Q: The target is a DUF2141 domain-containing protein from a marine sediment metagenome.

Target sequence: MSRWLLIALVGLLGWVPPAPSVSLRVQPRIAFVPVVWIVSVRVPPHPENRYLVIGYRMDGEDGWTTVSSMTLDGENERESPLGPRGREIRQTRPGSYTMLAQVKNGLGAVTAQDKARLRVLKWGG

Starting minibinder: MKIHIDERTDANGRWTVRAYAYLDGKYVEVLGSMQGPPTPRTRRRYRNMARRELREHLEDLEERRQ

This is the structural model for those sequences.
């Protein structure tokens, strides 16, 4: 095995792509009604990325409300999939919520996710 | 720990009250807003409620860290 082949093989074996990932950001996390959540998400490129699904629900309930569902083109970074300022979601129902962002591969399997816990408070008195 | 309160009104007339603090360098806040200027009574109530809710949340976070 020539020195050049060994250097090339070590270079290839030493390069490992990062795992799929997703970062979810929601502000504000705690607010009195009515609240406008500003939702943003970042999906670093990965060759297996095919879908991004973002939704939320009130804790204890089964149903999800979809914020966005979109296809991904693998290796292209989605710097601002929900727009440069993020997506506005208005919420008027007090409760505890979970917002979930999921990245899926071509088989529909979830390969990365991130979540945020949110509290929506009622004004008293 | 020191809790700060501020208020702002945007160009569309929406008034927002914000209670905030830093816990071990992490920013924590509670927001509330309404359309139009609050009456002085409503302003005081909302400021007090936001401060109280933030304080309760901070105390909960400190208990969970320990």
């Amino acid at each position: 095995m020539s020195r050049w082949l060994l250097i090339a093989l070590v270079g290839l074996l030493g390069w490992v792509p990062p795992a799929p990932s997703v970062s979810l950001r929601v502000q504000p996390r705690i607010a009195f009604v009515p609240v406008v959540w500003i939702v943003s998400v970042r999906v670093p490129p990965h060759p297996e990325n095919r879908y991004l699904v973002i939704g939320y629900r009130m804790d204890g309930e089964d149903g999800w409300t979809t914020v966005s569902s979109m296809t991904l083109d693998g290796e292209n970074e989605r710097e601002s999939p929900l727009g440069p300022r993020g997506r506005e979601i208005r919420q008027t129902r007090p409760g505890s919520y979970t917002m979930l962002a999921q990245v899926k591969n071509g088989l529909g399997a979830v390969t990365a996710q991130d979540k945020a816990r949110l509290r929506v408070l009622k004004w008293g008195g | 720990m020191k809790i700060h309160i501020d208020e702002r009104t945007d160009a569309n007339g929406r008034w927002t009250v914000r209670a905030y603090a830093y816990l071990d360098g992490k920013y924590v806040e509670v927001l509330g807003s309404m359309q139009g200027p609050p009456t002085p009574r409503t302003r005081r109530r909302y400021r007090n409620m936001a401060r109280r809710e933030l304080r309760e949340h901070l105390e909960d976070l400190e208990e969970r860290r320990q």

A: All the structures and binding outcomes here are computed predictions rather than measurements.

Q: The first trial changes the binder's isoleucine 5 to valine, at a first-strand position with no steady target contact. What happens?

A: The edit is predicted to be helpful, and this becomes the working design. Val5 makes no steady contact either, and binder Met49 loses its contact with target Gly124. The contacts don't explain the gain.

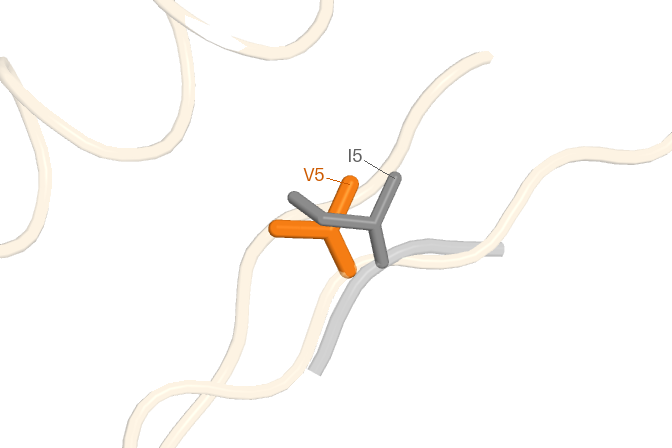
Isoleucine 5 to valine, with the old side chain gray and the new one orange; target residues, blue in close-ups, are too distant to appear. Here and below, any dashes link polar atoms that lie close in one sampled model; a bond that most other predictions lack is treated as absent in the text.

Q: What about leucine 31 to glutamine with tyrosine 46 to lysine? Leu31, in the binder's third strand, rests against target Pro28 and forms backbone hydrogen bonds with target Ile30 and Phe32. Tyr46, in the binder's helix, meets target Trp123.

A: This variant is predicted to bind better, and both edits carry forward. Gln31 and Lys46 keep the same contacts. Polar tips may suit these sites while the carbon stems still pack, but this trial can't apportion the credit.

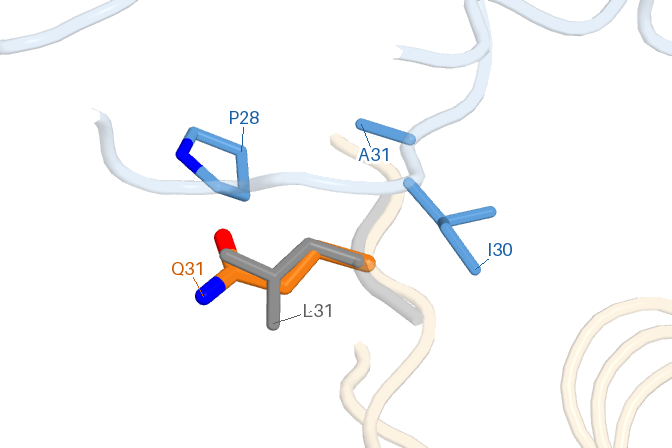
Leucine 31 to glutamine, beside target Pro28, Ile30 and Ala31.

Q: Binder Glu29 only grazes target Gln27, Pro28 and Ile30. How does glutamate 29 to lysine fare?

A: It is predicted to be harmful, so Glu29 stays. Lys29 brushes target Gln27 and Ile30, while binder Glu53 loses its salt bridge to target Arg119. Reversing the charge may make this face less welcoming to that arginine.

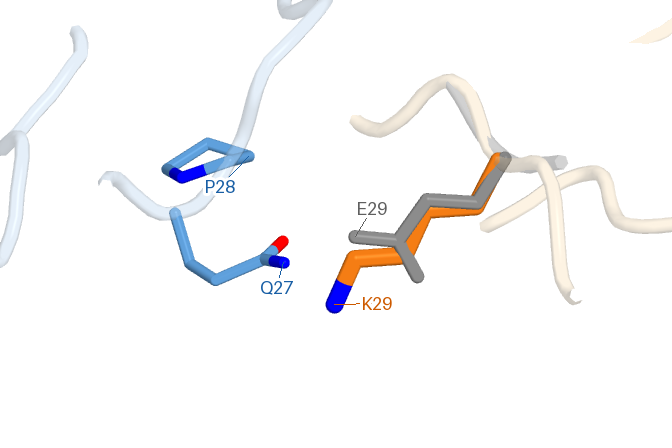
Glutamate 29 to lysine, near target Gln27 and Pro28.

Q: Next come lysine 46 to phenylalanine and glutamate 53 to leucine. Lys46 touches target Trp123, while Glu53 lies against target Phe32 and Leu121 and pairs with Arg119. What is the result?

A: Binding is predicted to be worse, and neither edit is kept. The binder sits differently, with Phe46 against target Ile30, Ala31, Phe32 and Leu121, and Leu53 against target Ile30, Arg117 and Arg119. A greasier helix face may favor a competing arrangement.

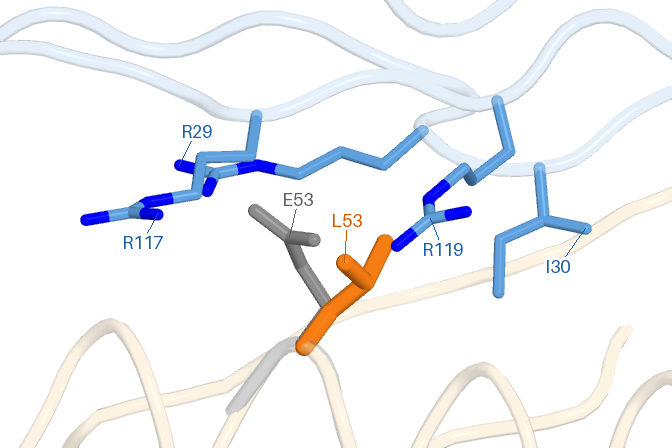
Glutamate 53 to leucine, with the old binder laid onto the new pose near target Arg29, Ile30, Arg117 and Arg119.

Q: And glutamine 31 to tryptophan with glycine 32 to arginine? Gln31 meets target Pro28 and makes the backbone pairing, and Gly32 skims target Phe32 and Trp123.

A: The pair is predicted to be very harmful and is dropped. No reliable bound arrangement emerges. Two large side chains may crowd the place where the strands join.

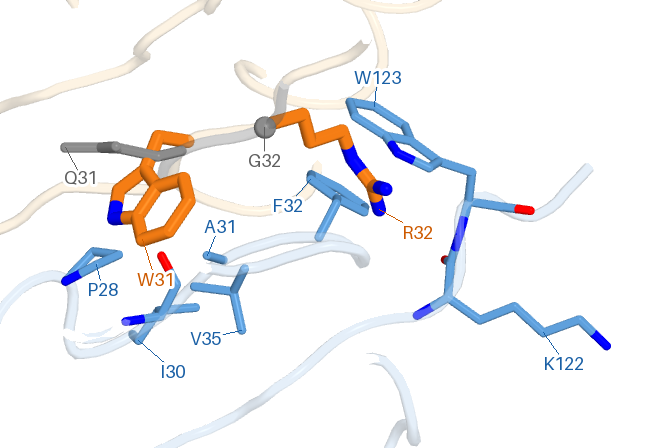
Glutamine 31 to tryptophan and glycine 32 to arginine, laid onto the earlier pose near target Pro28, Phe32 and Trp123.

Q: What follows from glutamate 29 to tyrosine with histidine 57 to glutamine? Glu29 lightly touches target Gln27, Pro28 and Ile30, and His57 leans on that same Ile30 from the binder's helix.

A: The variant is predicted to bind far worse, so the working design stands. Tyr29 settles against target Pro28, and Gln57 still reaches target Ile30. These contacts don't account for so large a loss.

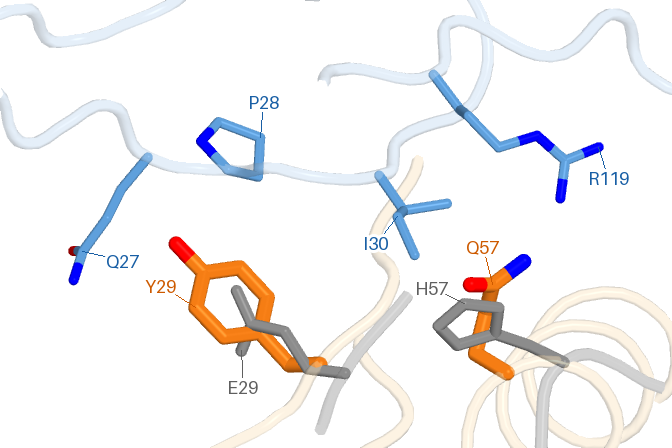
Glutamate 29 to tyrosine and histidine 57 to glutamine, with target Gln27, Pro28, Ile30 and Arg119.

Q: Another trial combines lysine 46 to phenylalanine with methionine 49 to asparagine. Both old residues touch target Trp123, and in the working design Met49 also reaches target Phe32 and Gly124. How does it go?

A: Far worse binding is predicted, and both edits are discarded. The binder can't be placed with confidence. Reshaping two neighbors of target Trp123 may spoil the fit around its ring, though neither edit can be singled out.

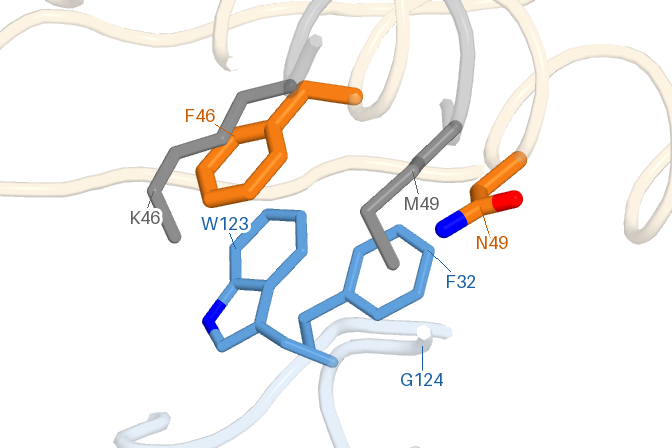
Methionine 49 to asparagine and lysine 46 to phenylalanine, with target Phe32, Trp123 and Gly124.

Q: What about histidine 57 to tryptophan alone, where the binder's helix meets target Ile30?

A: That is predicted to be strongly harmful, and His57 remains. Trp57 still contacts target Ile30, but binder Glu53 loses its salt bridge to target Arg119. The larger ring may fit this corner poorly.

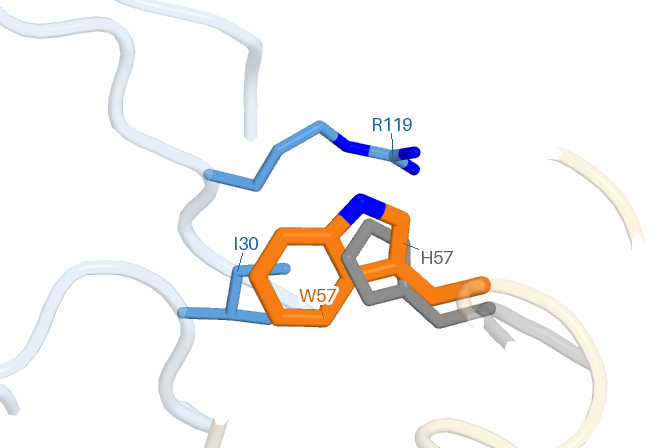
Histidine 57 to tryptophan, beside target Ile30 and Arg119.

Q: Take glutamine 31 to isoleucine with lysine 46 to methionine. Gln31 touches target Pro28 and pairs with target Ile30 and Phe32, while Lys46 meets target Trp123. What changes?

A: Together they are predicted to be harmful, so neither is retained. The pose shifts. Ile31 pairs with the backbone of target Arg29 and Ile30, hydrogen-bonds through its backbone to target Gln27, and lies against that residue and Pro28. Met46 moves to target Ile30 and Phe32. The added hydrophobic surface may encourage a different strand alignment.

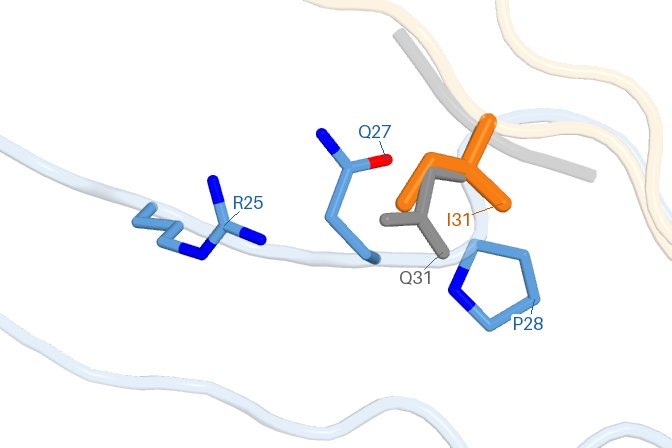
Glutamine 31 to isoleucine, with the old binder laid onto the new pose near target Arg25, Gln27 and Pro28.

Q: Binder Met49 spans target Phe32, Trp123 and Gly124. What does methionine 49 to phenylalanine do?

A: The design is predicted to bind worse, and the edit is set aside. Phe49 touches target Trp123 and Gly124 but misses Phe32. A rigid ring probably has trouble fitting against both target aromatics at once.

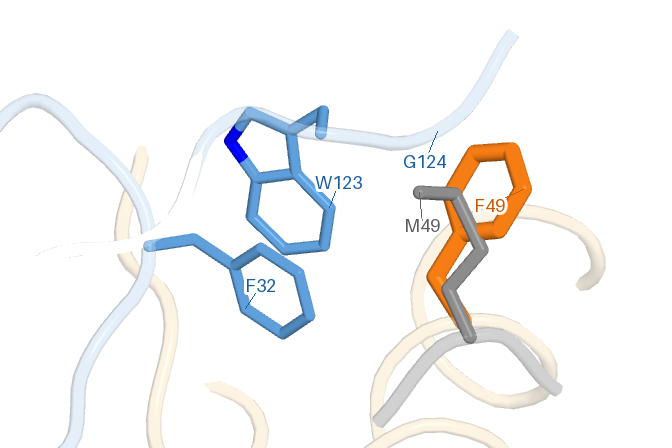
Methionine 49 to phenylalanine, with target Phe32, Trp123 and Gly124.

Q: How about glycine 32 to methionine with serine 33 to leucine? Gly32 just reaches target Phe32 and Trp123, and Ser33 grazes target Val33, Pro34 and Trp123.

A: This combination is predicted to be very harmful and isn't kept. There is no dependable pose. Both variants that replace binder Gly32 share this outcome, suggesting little room for a side chain there, although each carries a second edit.

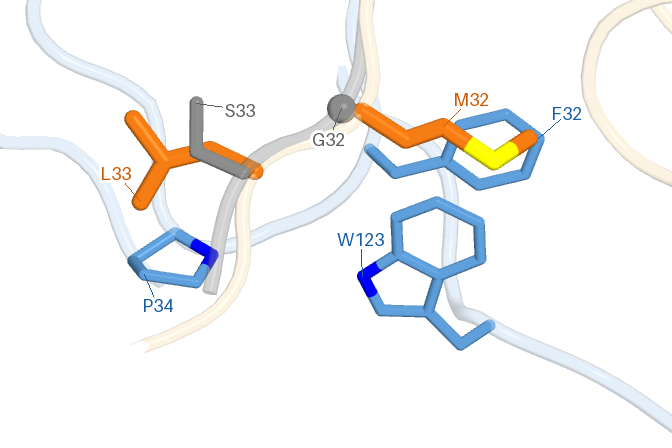
Serine 33 to leucine and glycine 32 to methionine, laid onto the earlier pose near target Phe32, Pro34 and Trp123.

Q: And glutamine 31 to methionine, at the binder position that touches target Pro28 and pairs with target Ile30 and Phe32?

A: It is predicted to be harmless, with about the same binding, so Gln31 stays. Met31 preserves all those contacts. The hydrogen bonds come from the backbone, which likely lets another flexible side chain of similar size serve.

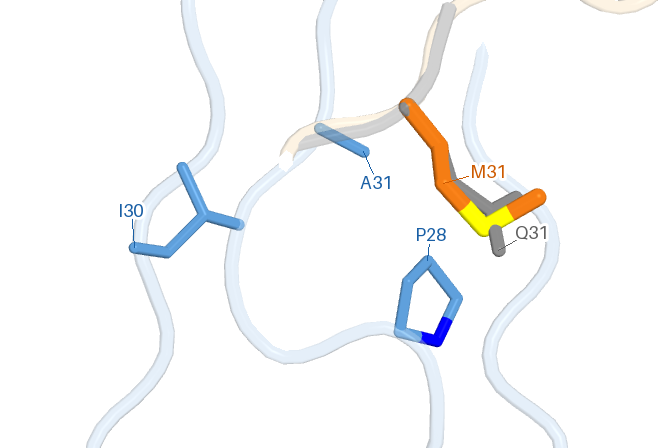
Glutamine 31 to methionine, beside target Pro28, Ile30 and Ala31.

Q: What of arginine 45 to phenylalanine with methionine 49 to isoleucine? In the working design's helix, Arg45 has no steady target contact, while Met49 meets target Phe32, Trp123 and Gly124.

A: Worse binding is predicted, leaving the working design unchanged. Phe45 only brushes target Trp123. Ile49 keeps target Phe32 and Trp123 but loses Gly124, and binder Glu53 loses its salt bridge. The new ring may bury too little surface to offset these changes.

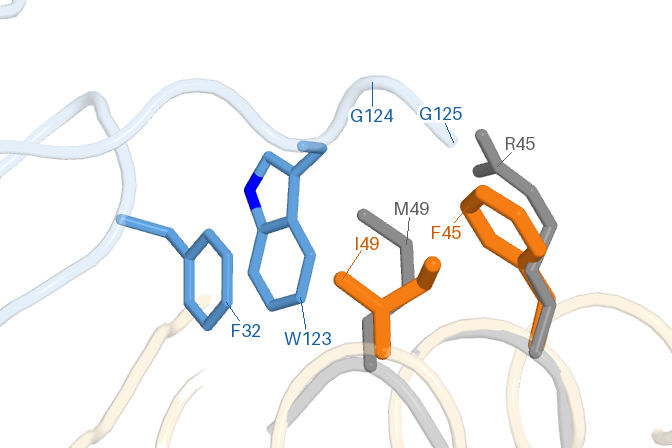
Methionine 49 to isoleucine and arginine 45 to phenylalanine, with target Phe32, Trp123, Gly124 and Gly125.

Q: Now valine 30 to threonine with glutamate 53 to aspartate. Binder Val30 nestles against target Ile30 and Phe32, and binder Glu53 contacts target Phe32, Leu121 and Arg119. What happens?

A: The variant is predicted to bind far worse and is dropped. Its placement on the target is uncertain. Threonine brings a hydroxyl to a hydrophobic patch and aspartate has a shorter reach, so either could weaken packing around target Phe32.

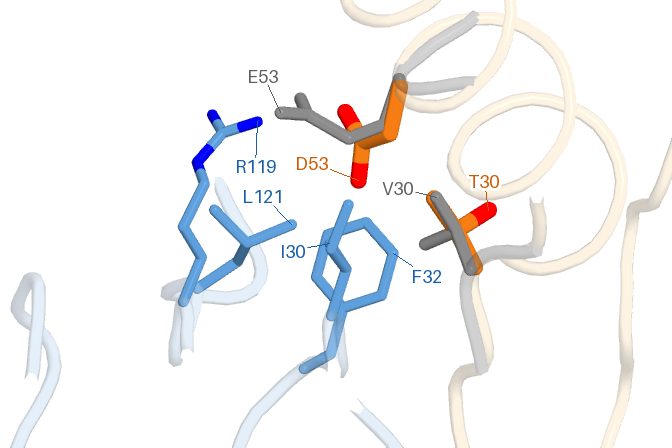
Valine 30 to threonine and glutamate 53 to aspartate, laid onto the earlier pose near target Ile30, Phe32, Arg119 and Leu121.

Q: What about serine 33 to phenylalanine with methionine 49 to aspartate? Ser33 skims target Val33, Pro34 and Trp123, and Met49 lies against target Phe32, Trp123 and Gly124.

A: The pair is predicted to be helpful, and both edits enter the working design. Phe33 covers target Pro34 and Val36. Asp49 still touches target Phe32 and Trp123 and hydrogen-bonds to the backbone of target Gly124. Binder Val17, in the second strand, now meets target Trp123, while binder Glu53 loses its salt bridge. The extra packing and the hydrogen bond may both contribute, but their effects can't be separated.

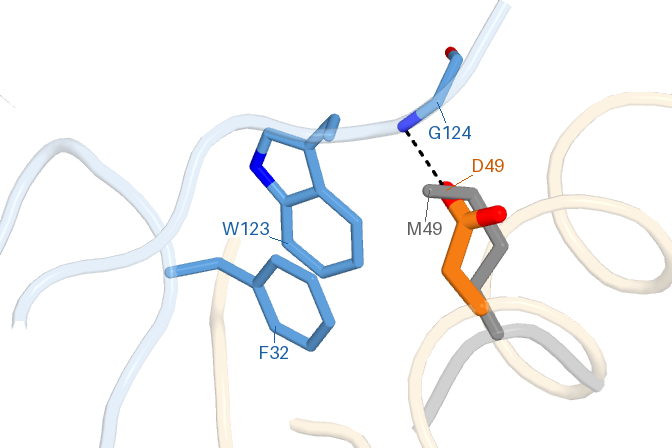
Methionine 49 to aspartate, with target Phe32, Trp123 and Gly124.

Q: How does valine 30 to tyrosine fare, where the binder's strand sits against target Ile30 and Phe32?

A: It is predicted to be severely harmful, so Val30 stays. No convincing pose appears. Tyrosine is probably too large, and perhaps too polar, for a snug hydrophobic site.

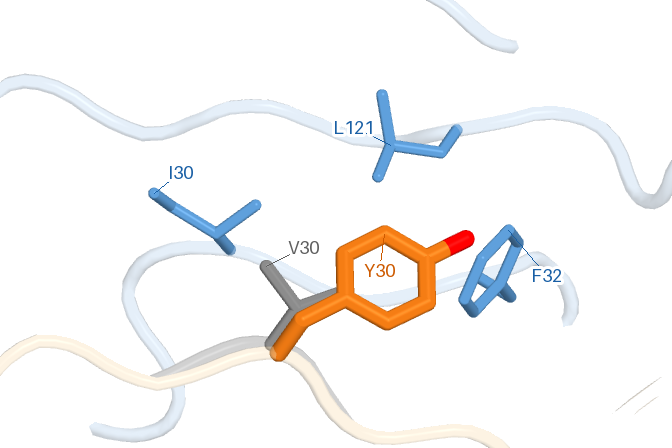
Valine 30 to tyrosine, laid onto the earlier pose near target Ile30, Phe32 and Leu121.

Q: And lysine 46 to tyrosine, which puts the binder's starting residue back beside target Trp123?

A: The reversal is predicted to bind worse, and Lys46 remains. Tyr46 also touches target Trp123, so the contacts don't explain the difference. Lysine's flexibility or charge may suit the site better.

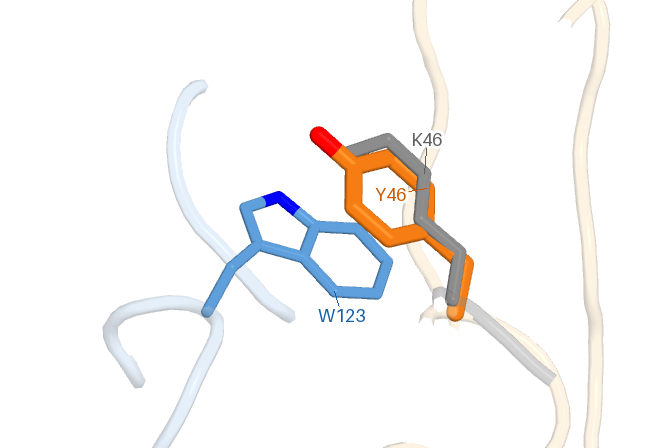
Lysine 46 to tyrosine, beside target Trp123.

Q: Which design is best overall?

A: It carries isoleucine 5 to valine, leucine 31 to glutamine, serine 33 to phenylalanine, tyrosine 46 to lysine and methionine 49 to aspartate. It is predicted to bind far better than the start, with a confidently modelled interface.

Final sequence: MKIHVDERTDANGRWTVRAYAYLDGKYVEVQGFMQGPPTPRTRRRKRNDARRELREHLEDLEERRQ

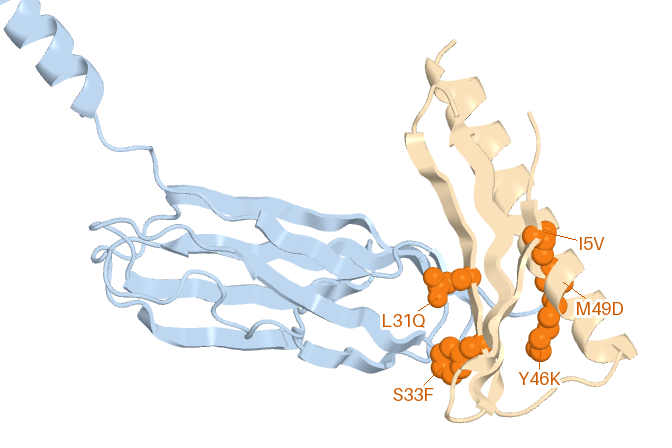
The final complex, with the target pale blue, the binder pale orange and side chains that differ from the start as orange spheres.

Q: What does this target want from a binder?

A: The predictions favor a strand that pairs with the backbone of target Ile30 and Phe32 through binder position 31, where glutamine or methionine serves. Around it they favor the binder's small, nonpolar Val30, its Gly32 and, though tried only alongside Asp49, Phe33 over target Pro34 and Val36.

On the binder's helix, they favor flexible Lys46 against target Trp123 and a residue at 49 that reaches both target Phe32 and Trp123, as aspartate does while bonding to target Gly124. Binder Glu53 lies against target Phe32 and Leu121, though its salt bridge appears dispensable, and binder His57 covers target Ile30.

They disfavor lysine at binder position 29 and the bulky aromatics tried at 30, 46, 49 and 57. On the evidence of paired edits, replacing binder Gly32 or Glu53 also looks unfavorable.